Researcher: The binder covers a mostly helical surface, edged by loops, on a cell wall hydrolase from Bacteroidota.

The target sequence is MATLFGTACIVAACGTGWFVTKDYAENKECLAMNIYHEARGESIEGQYAVAHVTMNRVSDDRWDNNICDVVYQPKQFSWTHTILDHTPKDKKAWAIANEVARATLDGRVSDNTSNSTHYHAEYVNPFWTDDYEEVKQIGIHIFYR

The starting binder is QTLEELRAFARALPEAAREYARERGLDPDQAEETIRIYIPFVELFDTLEEAKAFLRKNVPGFQ

Backbone model:
Amino acid sequence: MATLFGTACIVAACGTGWFVTKDYAENKECLAMNIYHEARGESIEGQYAVAHVTMNRVSDDRWDNNICDVVYQPKQFSWTHTILDHTPKDKKAWAIANEVARATLDGRVSDNTSNSTHYHAEYVNPFWTDDYEEVKQIGIHIFYR
Amino acid sequence: QTLEELRAFARALPEAAREYARERGLDPDQAEETIRIYIPFVELFDTLEEAKAFLRKNVPGFQ
Repeated sequence: MATLFGTACIVAACGTGWFVTKDYAENKECLAMNIYHEARGESIEGQYAVAHVTMNRVSDDRWDNNICDVVYQPKQFSWTHTILDHTPKDKKAWAIANEVARATLDGRVSDNTSNSTHYHAEYVNPFWTDDYEEVKQIGIHIFYR
Repeated sequence: QTLEELRAFARALPEAAREYARERGLDPDQAEETIRIYIPFVELFDTLEEAKAFLRKNVPGFQ
């Protein structure tokens, strides 16, 4: 809402400012959770790549236009269904994933995947790879658009 | 204090990157822009040595 006027909602008593802050926090948490589970062992470049694939899906009509809906969509990211406890156990990796998510949401780091919407680990051979253009490999992940 | 050391290290990184670039005939503005991607992560570590190891892993040419 354009009526937020810079820091008008910083007092947190503003109902509109509260909802904006809550929506941002939820978006960051969902994105960070996906980065953590999908890429916590990768370089920062690799973690930004996973973050940007998630955001590219949000911007694409083939997926929902909400970050949490994209991340938790059935059969999209296996950790959402194969792990009973999603709580990040590696506190440093979780802190890193949150900073990657924050920078991505704030638009401070450009998309390093050239609008990729798909990726797989290099040791996997998905059936869909012939349907998409291979863009690049970052760490163990091969990205496609 | 370790946090103060990390903060001081983070504050010095932009000019260090620019100086590195100048010595090698590279664009100092580009070098600074690149290192600033990683500065927010520096304070997430417990020790200066961990932060340096992180930068060695993620920033080409960092020593």

How do they meet?

Modeller: The binder's second helix lays Tyr38, Pro40, Phe41 and Leu44 across a largely nonpolar patch formed by target Ile44, Ala95, Ile96, Glu99 and Val100. Its third helix also reaches target Ile44, while binder Asp46 and Glu50 form salt bridges with target Lys92. All structures and binding effects here are computational predictions, not experimental measurements.

Researcher: The first trial swaps Thr34→Glu in the binder's second helix. What happens?

Modeller: The prediction is essentially unchanged. Neither the threonine nor the longer, negatively charged glutamate keeps steady contact with the target, so the starting design remains the running best.

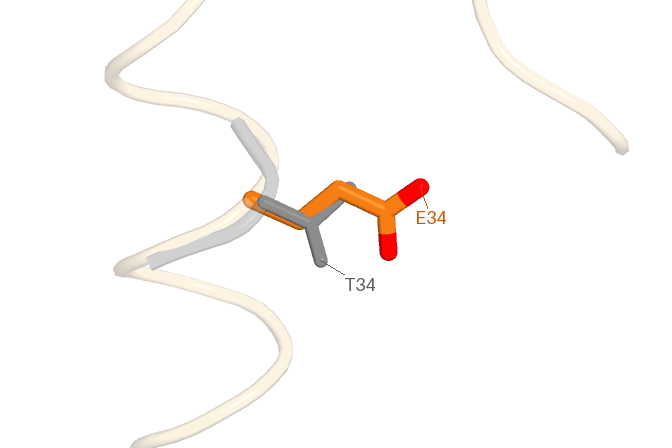
Thr34→Glu has no target residue near enough to draw; close-ups show old side chains gray, new ones orange and target residues blue. Here and below, any dashes link polar atoms that lie close in one sampled model; the text goes by what most predictions agree on, which may be fewer bonds.

Researcher: What about Pro40→Val, Phe41→Ala, Leu44→Ile and Glu50→Ala?

Modeller: They give a large predicted loss, and the binder can no longer be placed with confidence. Binder Phe41 spans target Ile44, Ile96, Glu99 and Val100, which alanine is probably too small to cover. Alanine at 50 also cannot form the salt bridge to target Lys92. The swaps come together, so their shares are unknown.

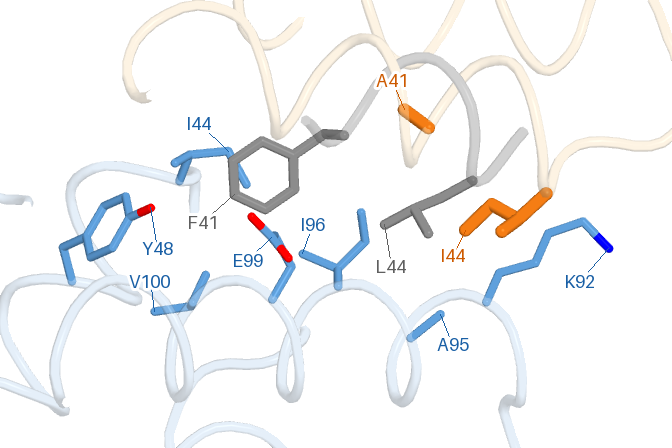
Leu44→Ile and Phe41→Ala are shown with target Ile44, Lys92, Ile96 and neighbors.

Researcher: And Leu44→Phe, Phe45→Leu, Asp46→Ser and Glu50→Asp?

Modeller: Another large predicted loss, with no reliable placement. Both binder partners of target Lys92 change: serine has no charge, and aspartate has less reach than glutamate. A phenyl ring may also be too bulky where binder Leu44 rests on target Ala95 and Ile96.

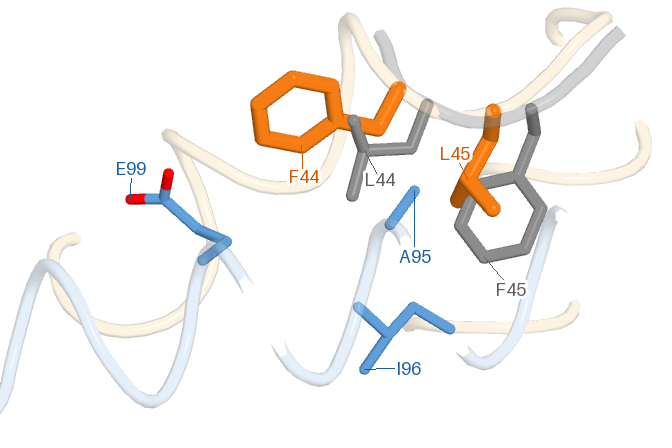
Leu44→Phe and Phe45→Leu appear beside target Ala95, Ile96 and Glu99.

Researcher: How do Pro40→Asp, Phe41→Asp, Leu44→Phe and Asn58→Met fare?

Modeller: The predicted loss is large, and the binding position becomes uncertain. Binder Pro40 and Phe41 both touch target Glu99, so aspartates there could repel it while bringing charge onto a greasy patch. Methionine also lacks the amide with which binder Asn58 can hydrogen-bond to the backbone of target Ile44.

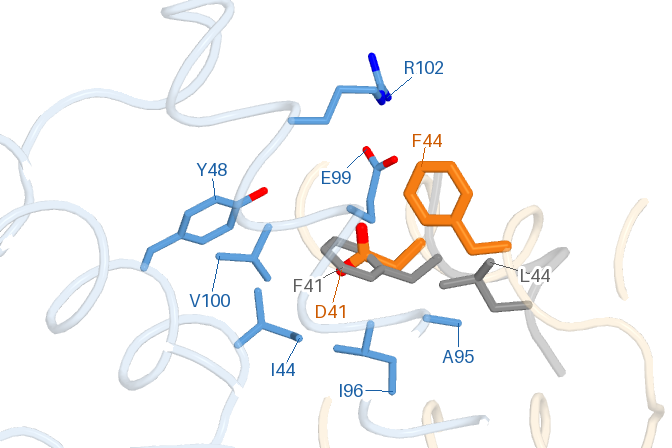
Phe41→Asp and Leu44→Phe are overlaid on the earlier pose near target Ile44, Ile96 and Glu99.

Researcher: What comes of Leu44→Ala, Phe54→Val, Lys57→Gln and Asn58→Ile?

Modeller: A large predicted loss, without a dependable pose. In the binder's third helix, Phe54 and Asn58 lie against target Ile44, while Lys57 only grazes target Gly41. Shrinking the binder's side chains at 44 and 54 plausibly leaves gaps, and the isoleucine side chain at 58 cannot hydrogen-bond.

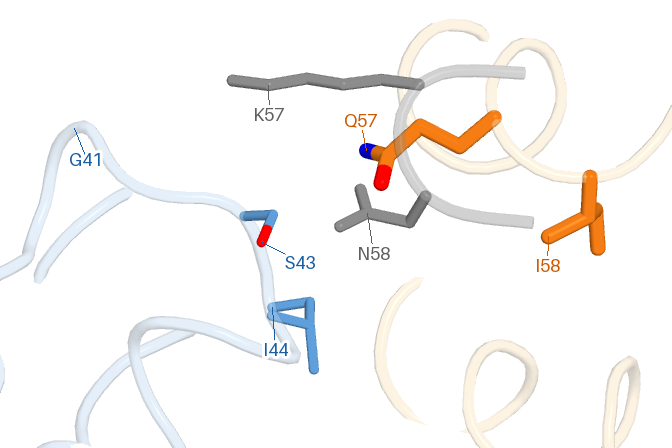
Lys57→Gln and Asn58→Ile are overlaid on the earlier pose by target Gly41, Ser43 and Ile44.

Researcher: Next are Tyr38→Glu, Phe41→Asp, Asp46→Asn and Lys57→Gln.

Modeller: These bring a large predicted loss and no trustworthy fit. Acids replace aromatic rings that cover target Ile44, and burying a charge without a partner is generally costly. Asparagine at 46 also gives up the charge that pairs with target Lys92. The starting design is still the running best.

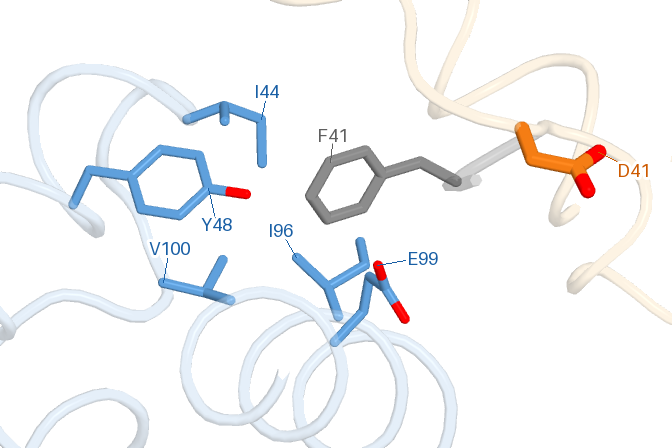
Phe41→Asp is overlaid on the earlier pose among target Ile44, Ile96, Glu99 and Val100.

Researcher: What about Glu33→Lys, Thr34→Glu, Leu44→Ile and Phe45→Leu?

Modeller: That is a predicted gain, and the combination becomes the running best. Binder Ile44 keeps the leucine's contacts with target Ala95 and Ile96, while loop position 45 shifts from target Ile96 to Lys92. Positions 33 and 34 have no steady target contact before or after. The nonpolar side chains may fit more comfortably, but no single swap can take the credit.

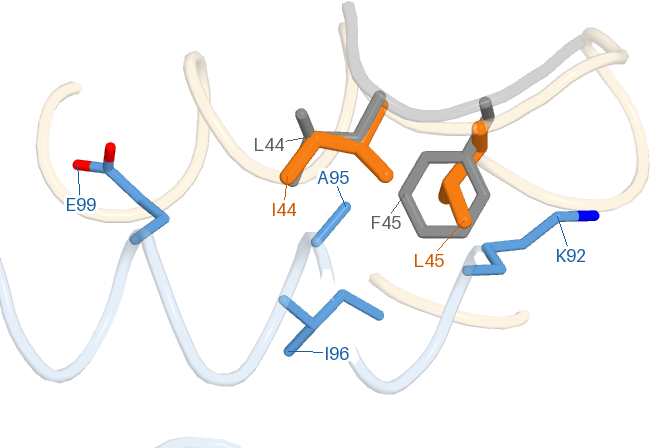
Leu44→Ile and Phe45→Leu are shown against target Lys92, Ala95, Ile96 and Glu99.

Researcher: From there, how do Ile37→Met, Pro40→Asp, Phe41→Tyr and Ile44→Val do?

Modeller: They produce a large predicted loss, leaving the pose unresolved. Binder Ile37 only brushes target Tyr48, but the other positions sit firmly in the interface. Tyrosine adds a hydroxyl to a ring in mostly nonpolar surroundings, valine shortens the reach toward target Ala95 and Ile96, and aspartate may repel target Glu99. Any of these could contribute.

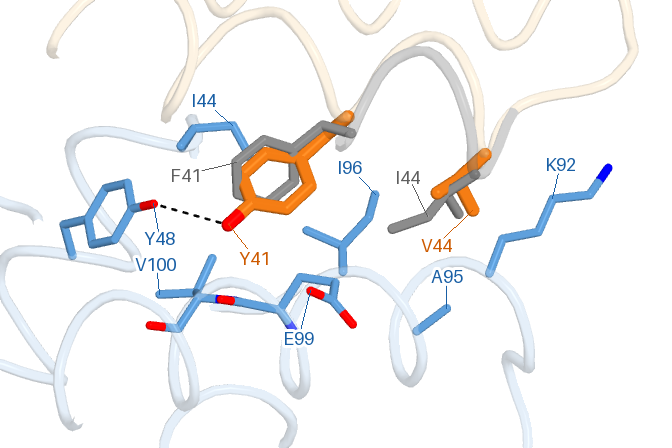
Phe41→Tyr and Ile44→Val appear with target Tyr48, Ala95, Ile96, Val100 and neighbors.

Researcher: And Pro40→Gly alone?

Modeller: By itself it causes a large predicted loss, and no convincing pose remains. Binder Pro40 rests against target Glu99, and its ring restricts the backbone of the second helix. Glycine removes both that contact surface and the restraint, so the proline may matter for the helix's shape as well as for packing.

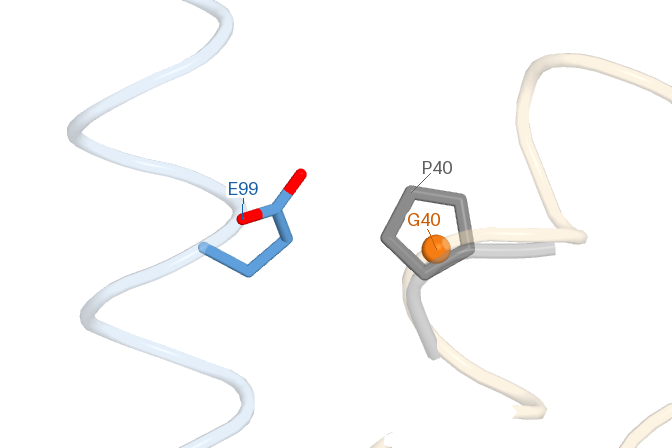
Pro40→Gly is shown next to target Glu99.

Researcher: What does Ala17→Gly do in the binder's first helix?

Modeller: The prediction stays about level. Neither residue has a lasting contact with the target, and the running best keeps its alanine.

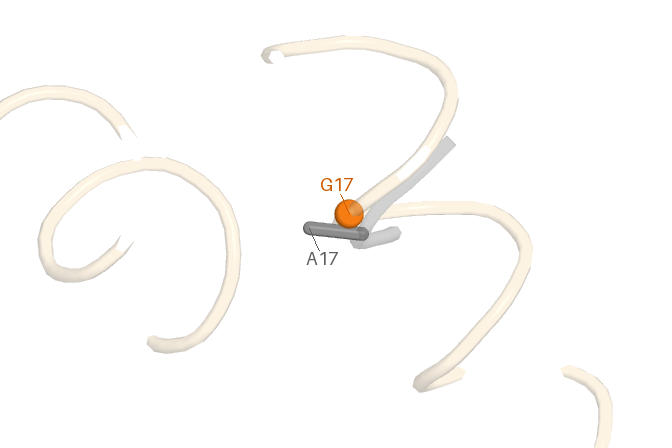
Ala17→Gly is shown, with no target residue close enough to draw.

Researcher: How about Glu15→Ala, Leu26→Glu, Ile35→Leu and Phe41→Leu?

Modeller: Together they yield a predicted gain and carry forward as the running best. Binder positions 15, 26 and 35 make no steady target contact either way. Binder Leu41 holds on to target Ile44, Ile96 and Glu99 but gives up the ring's contacts with Tyr48 and Val100. Binder Ile37 now packs against those residues, and binder Ile44 reaches target Lys92. The smaller leucine may let its neighbors settle closer, though its effect is not isolated.

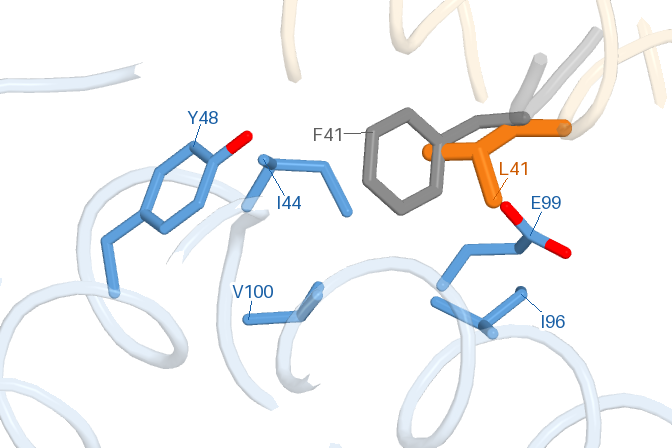
Phe41→Leu is shown among target Ile44, Tyr48, Ile96, Glu99 and Val100.

Researcher: What happens with Tyr38→Gln, Pro40→Glu, Leu41→Gln and Glu50→Leu?

Modeller: A large predicted loss follows, with the binder's placement in doubt. Polar amides replace the binder side chains at 38 and 41 that cover target Ile44, probably a poor match for its hydrocarbon surface. Glutamate at 40 brings like charge toward target Glu99, and leucine at 50 cannot form a salt bridge with target Lys92.

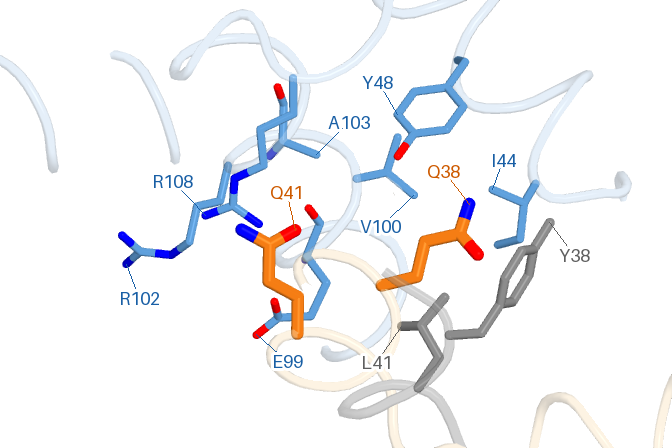
Leu41→Gln and Tyr38→Gln are overlaid on the earlier pose near target Ile44, Tyr48 and Val100.

Researcher: And Gln30→Glu, Glu34→Gln, Pro40→Lys and Glu50→Thr?

Modeller: Here too the predicted loss is large, and no pose is credible. In the running best, binder Gln30 skims target Arg108 and Ser110, and binder Glu34 lies against target Val109. Glutamate at 30 and lysine at 40 might seem to complement nearby target charges, but any benefit may be outweighed by losing the proline and Glu50's salt bridge.

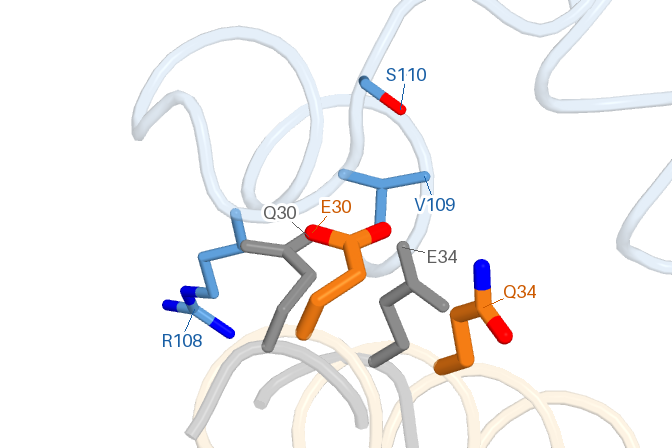
Glu34→Gln and Gln30→Glu are overlaid on the earlier pose beside target Arg108, Val109 and Ser110.

Researcher: What about Ile37→Leu, Glu50→Pro, Phe54→Asn and Asn58→Lys?

Modeller: The set leads to a large predicted loss and an unsettled pose. Binder Ile37 nestles among target Ile44, Tyr48, Glu99 and Val100, where even different branching could matter. In the third helix, proline removes a salt bridge and may distort the backbone, while the swaps at 54 and 58 replace the packing and hydrogen-bonding partners of target Ile44.

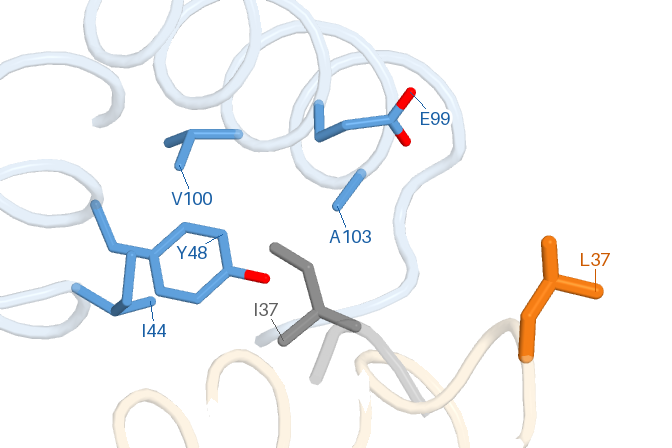
Ile37→Leu is overlaid on the earlier pose with target Ile44, Tyr48, Glu99, Val100 and Ala103.

Researcher: How do Glu34→Asp, Tyr38→Val, Pro40→Tyr and Asn58→Met compare?

Modeller: They amount to a large predicted loss, with no secure placement. Shorter side chains at 34 and 38 may fall short of target Val109 and Ile44, respectively. The proline goes too, as does binder Asn58, which touches target Ser43 and hydrogen-bonds to the backbone of target Ile44.

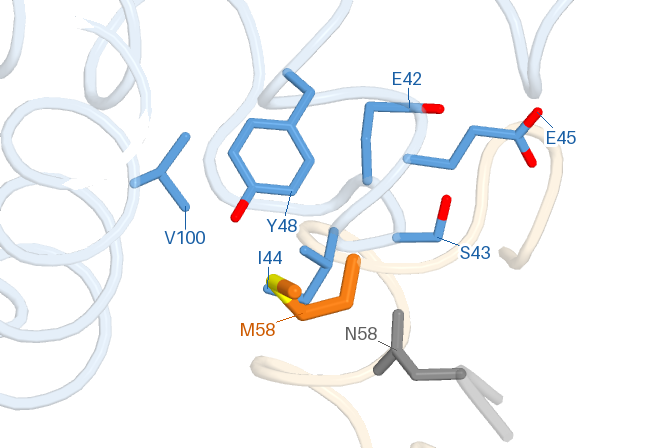
Asn58→Met is overlaid on the earlier pose near target Ser43, Ile44 and Glu45.

Researcher: What does Tyr38→Arg do on its own?

Modeller: That one swap is enough for a large predicted loss, and the pose becomes unreliable. Binder Tyr38 lies against target Ile44, and a flexible, charged arginine probably cannot stand in for its broad ring. This reading also fits the losing combinations with glutamate, glutamine or valine there.

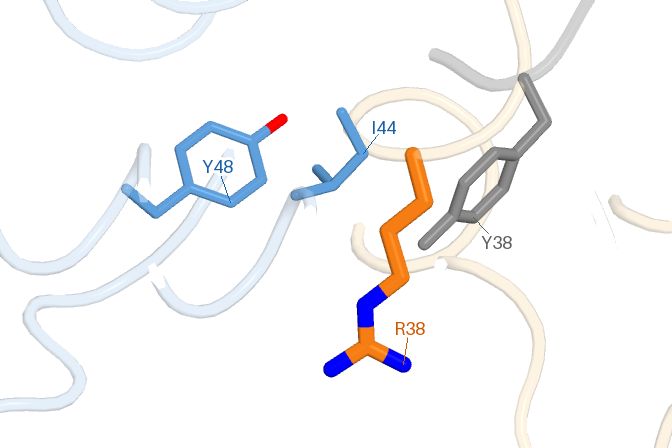
Tyr38→Arg is overlaid on the earlier pose beside target Ile44 and Tyr48.

Researcher: And Ala17→Gly again, on the present running best?

Modeller: This time it is a predicted gain, so Gly17 joins the running best. The position still makes no steady contact with the target, and the contacts do not explain the result. Since the same swap is neutral earlier, its effect may depend on the surrounding sequence.

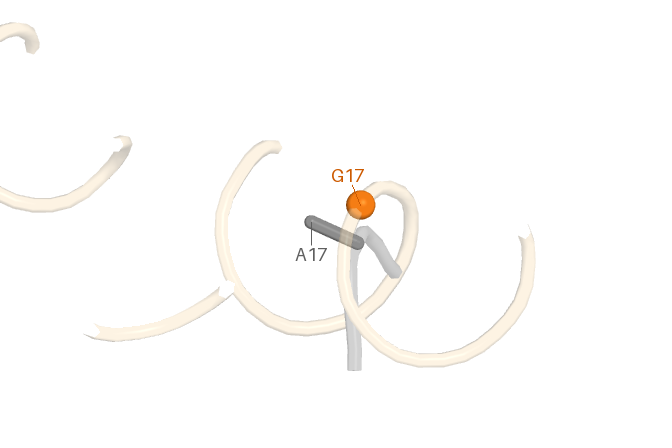
Ala17→Gly appears without any target residue near enough to draw.

Researcher: What about Lys33→Val, Leu41→Tyr, Leu45→Lys and Glu50→Pro?

Modeller: The result is a large predicted loss, with no clear binding position. Binder Lys33 leans on target Arg108, which valine may not reach, and tyrosine could crowd the space Leu41 fills. Binder Leu45 only grazes target Lys92 and Ile96, but lysine there adds positive charge near Lys92 just as proline removes Glu50's salt bridge.

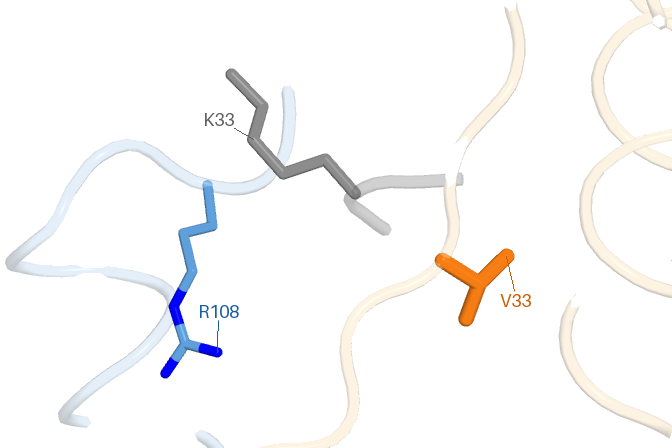
Lys33→Val is overlaid on the earlier pose next to target Arg108.

Researcher: Which design is best overall?

Modeller: The one completed by Ala17→Gly, with a confidently modelled interface and a large predicted gain over the start. It also carries Glu15→Ala, Leu26→Glu, Glu33→Lys, Thr34→Glu, Ile35→Leu, Phe41→Leu, Leu44→Ile and Phe45→Leu.

Its sequence is QTLEELRAFARALPAAGREYARERGEDPDQAEKELRIYIPLVEILDTLEEAKAFLRKNVPGFQ

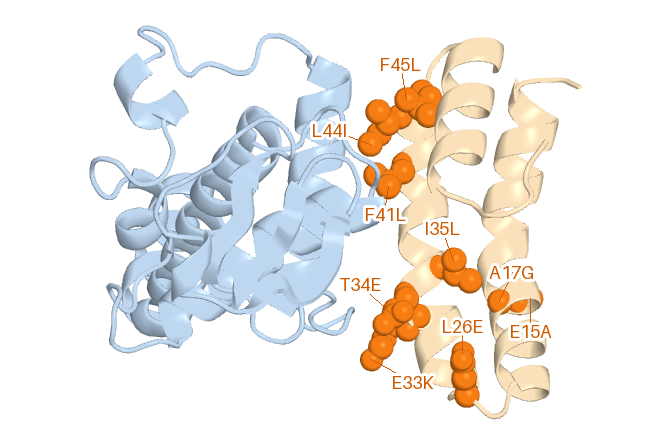
The final complex shows the target pale blue, the binder pale orange and side chains that differ from the start as orange spheres.

Researcher: So what does this target want from a binder?

Modeller: The predictions favor close nonpolar cover of the patch around target Ile44, Tyr48, Ala95, Ile96 and Val100. The binder supplies it with aliphatic Ile37, Leu41 and Ile44 and aromatic Tyr38 and Phe54. Single swaps give the clearest support for keeping binder Tyr38 and Pro40, although the proline is not among the final design's steady contacts and may serve mainly to shape the helix.

Around that patch, the favored design uses acidic Asp46 and Glu50 to pair with target Lys92. Binder Gln30, Lys57 and Asn58 hydrogen-bond to the backbones of target Arg108, Gly41 and Ile44, respectively, and the long side chains of binder Lys33 and Glu34 rest on target Arg108 and Val109.

The predictions argue against charged, polar or very small side chains at binder position 41, against shrinking the neighboring nonpolar residues, and against removing the acids facing target Lys92. Those cautions come from combined swaps, so they are less certain than the case for keeping the binder's ring at 38 and proline at 40.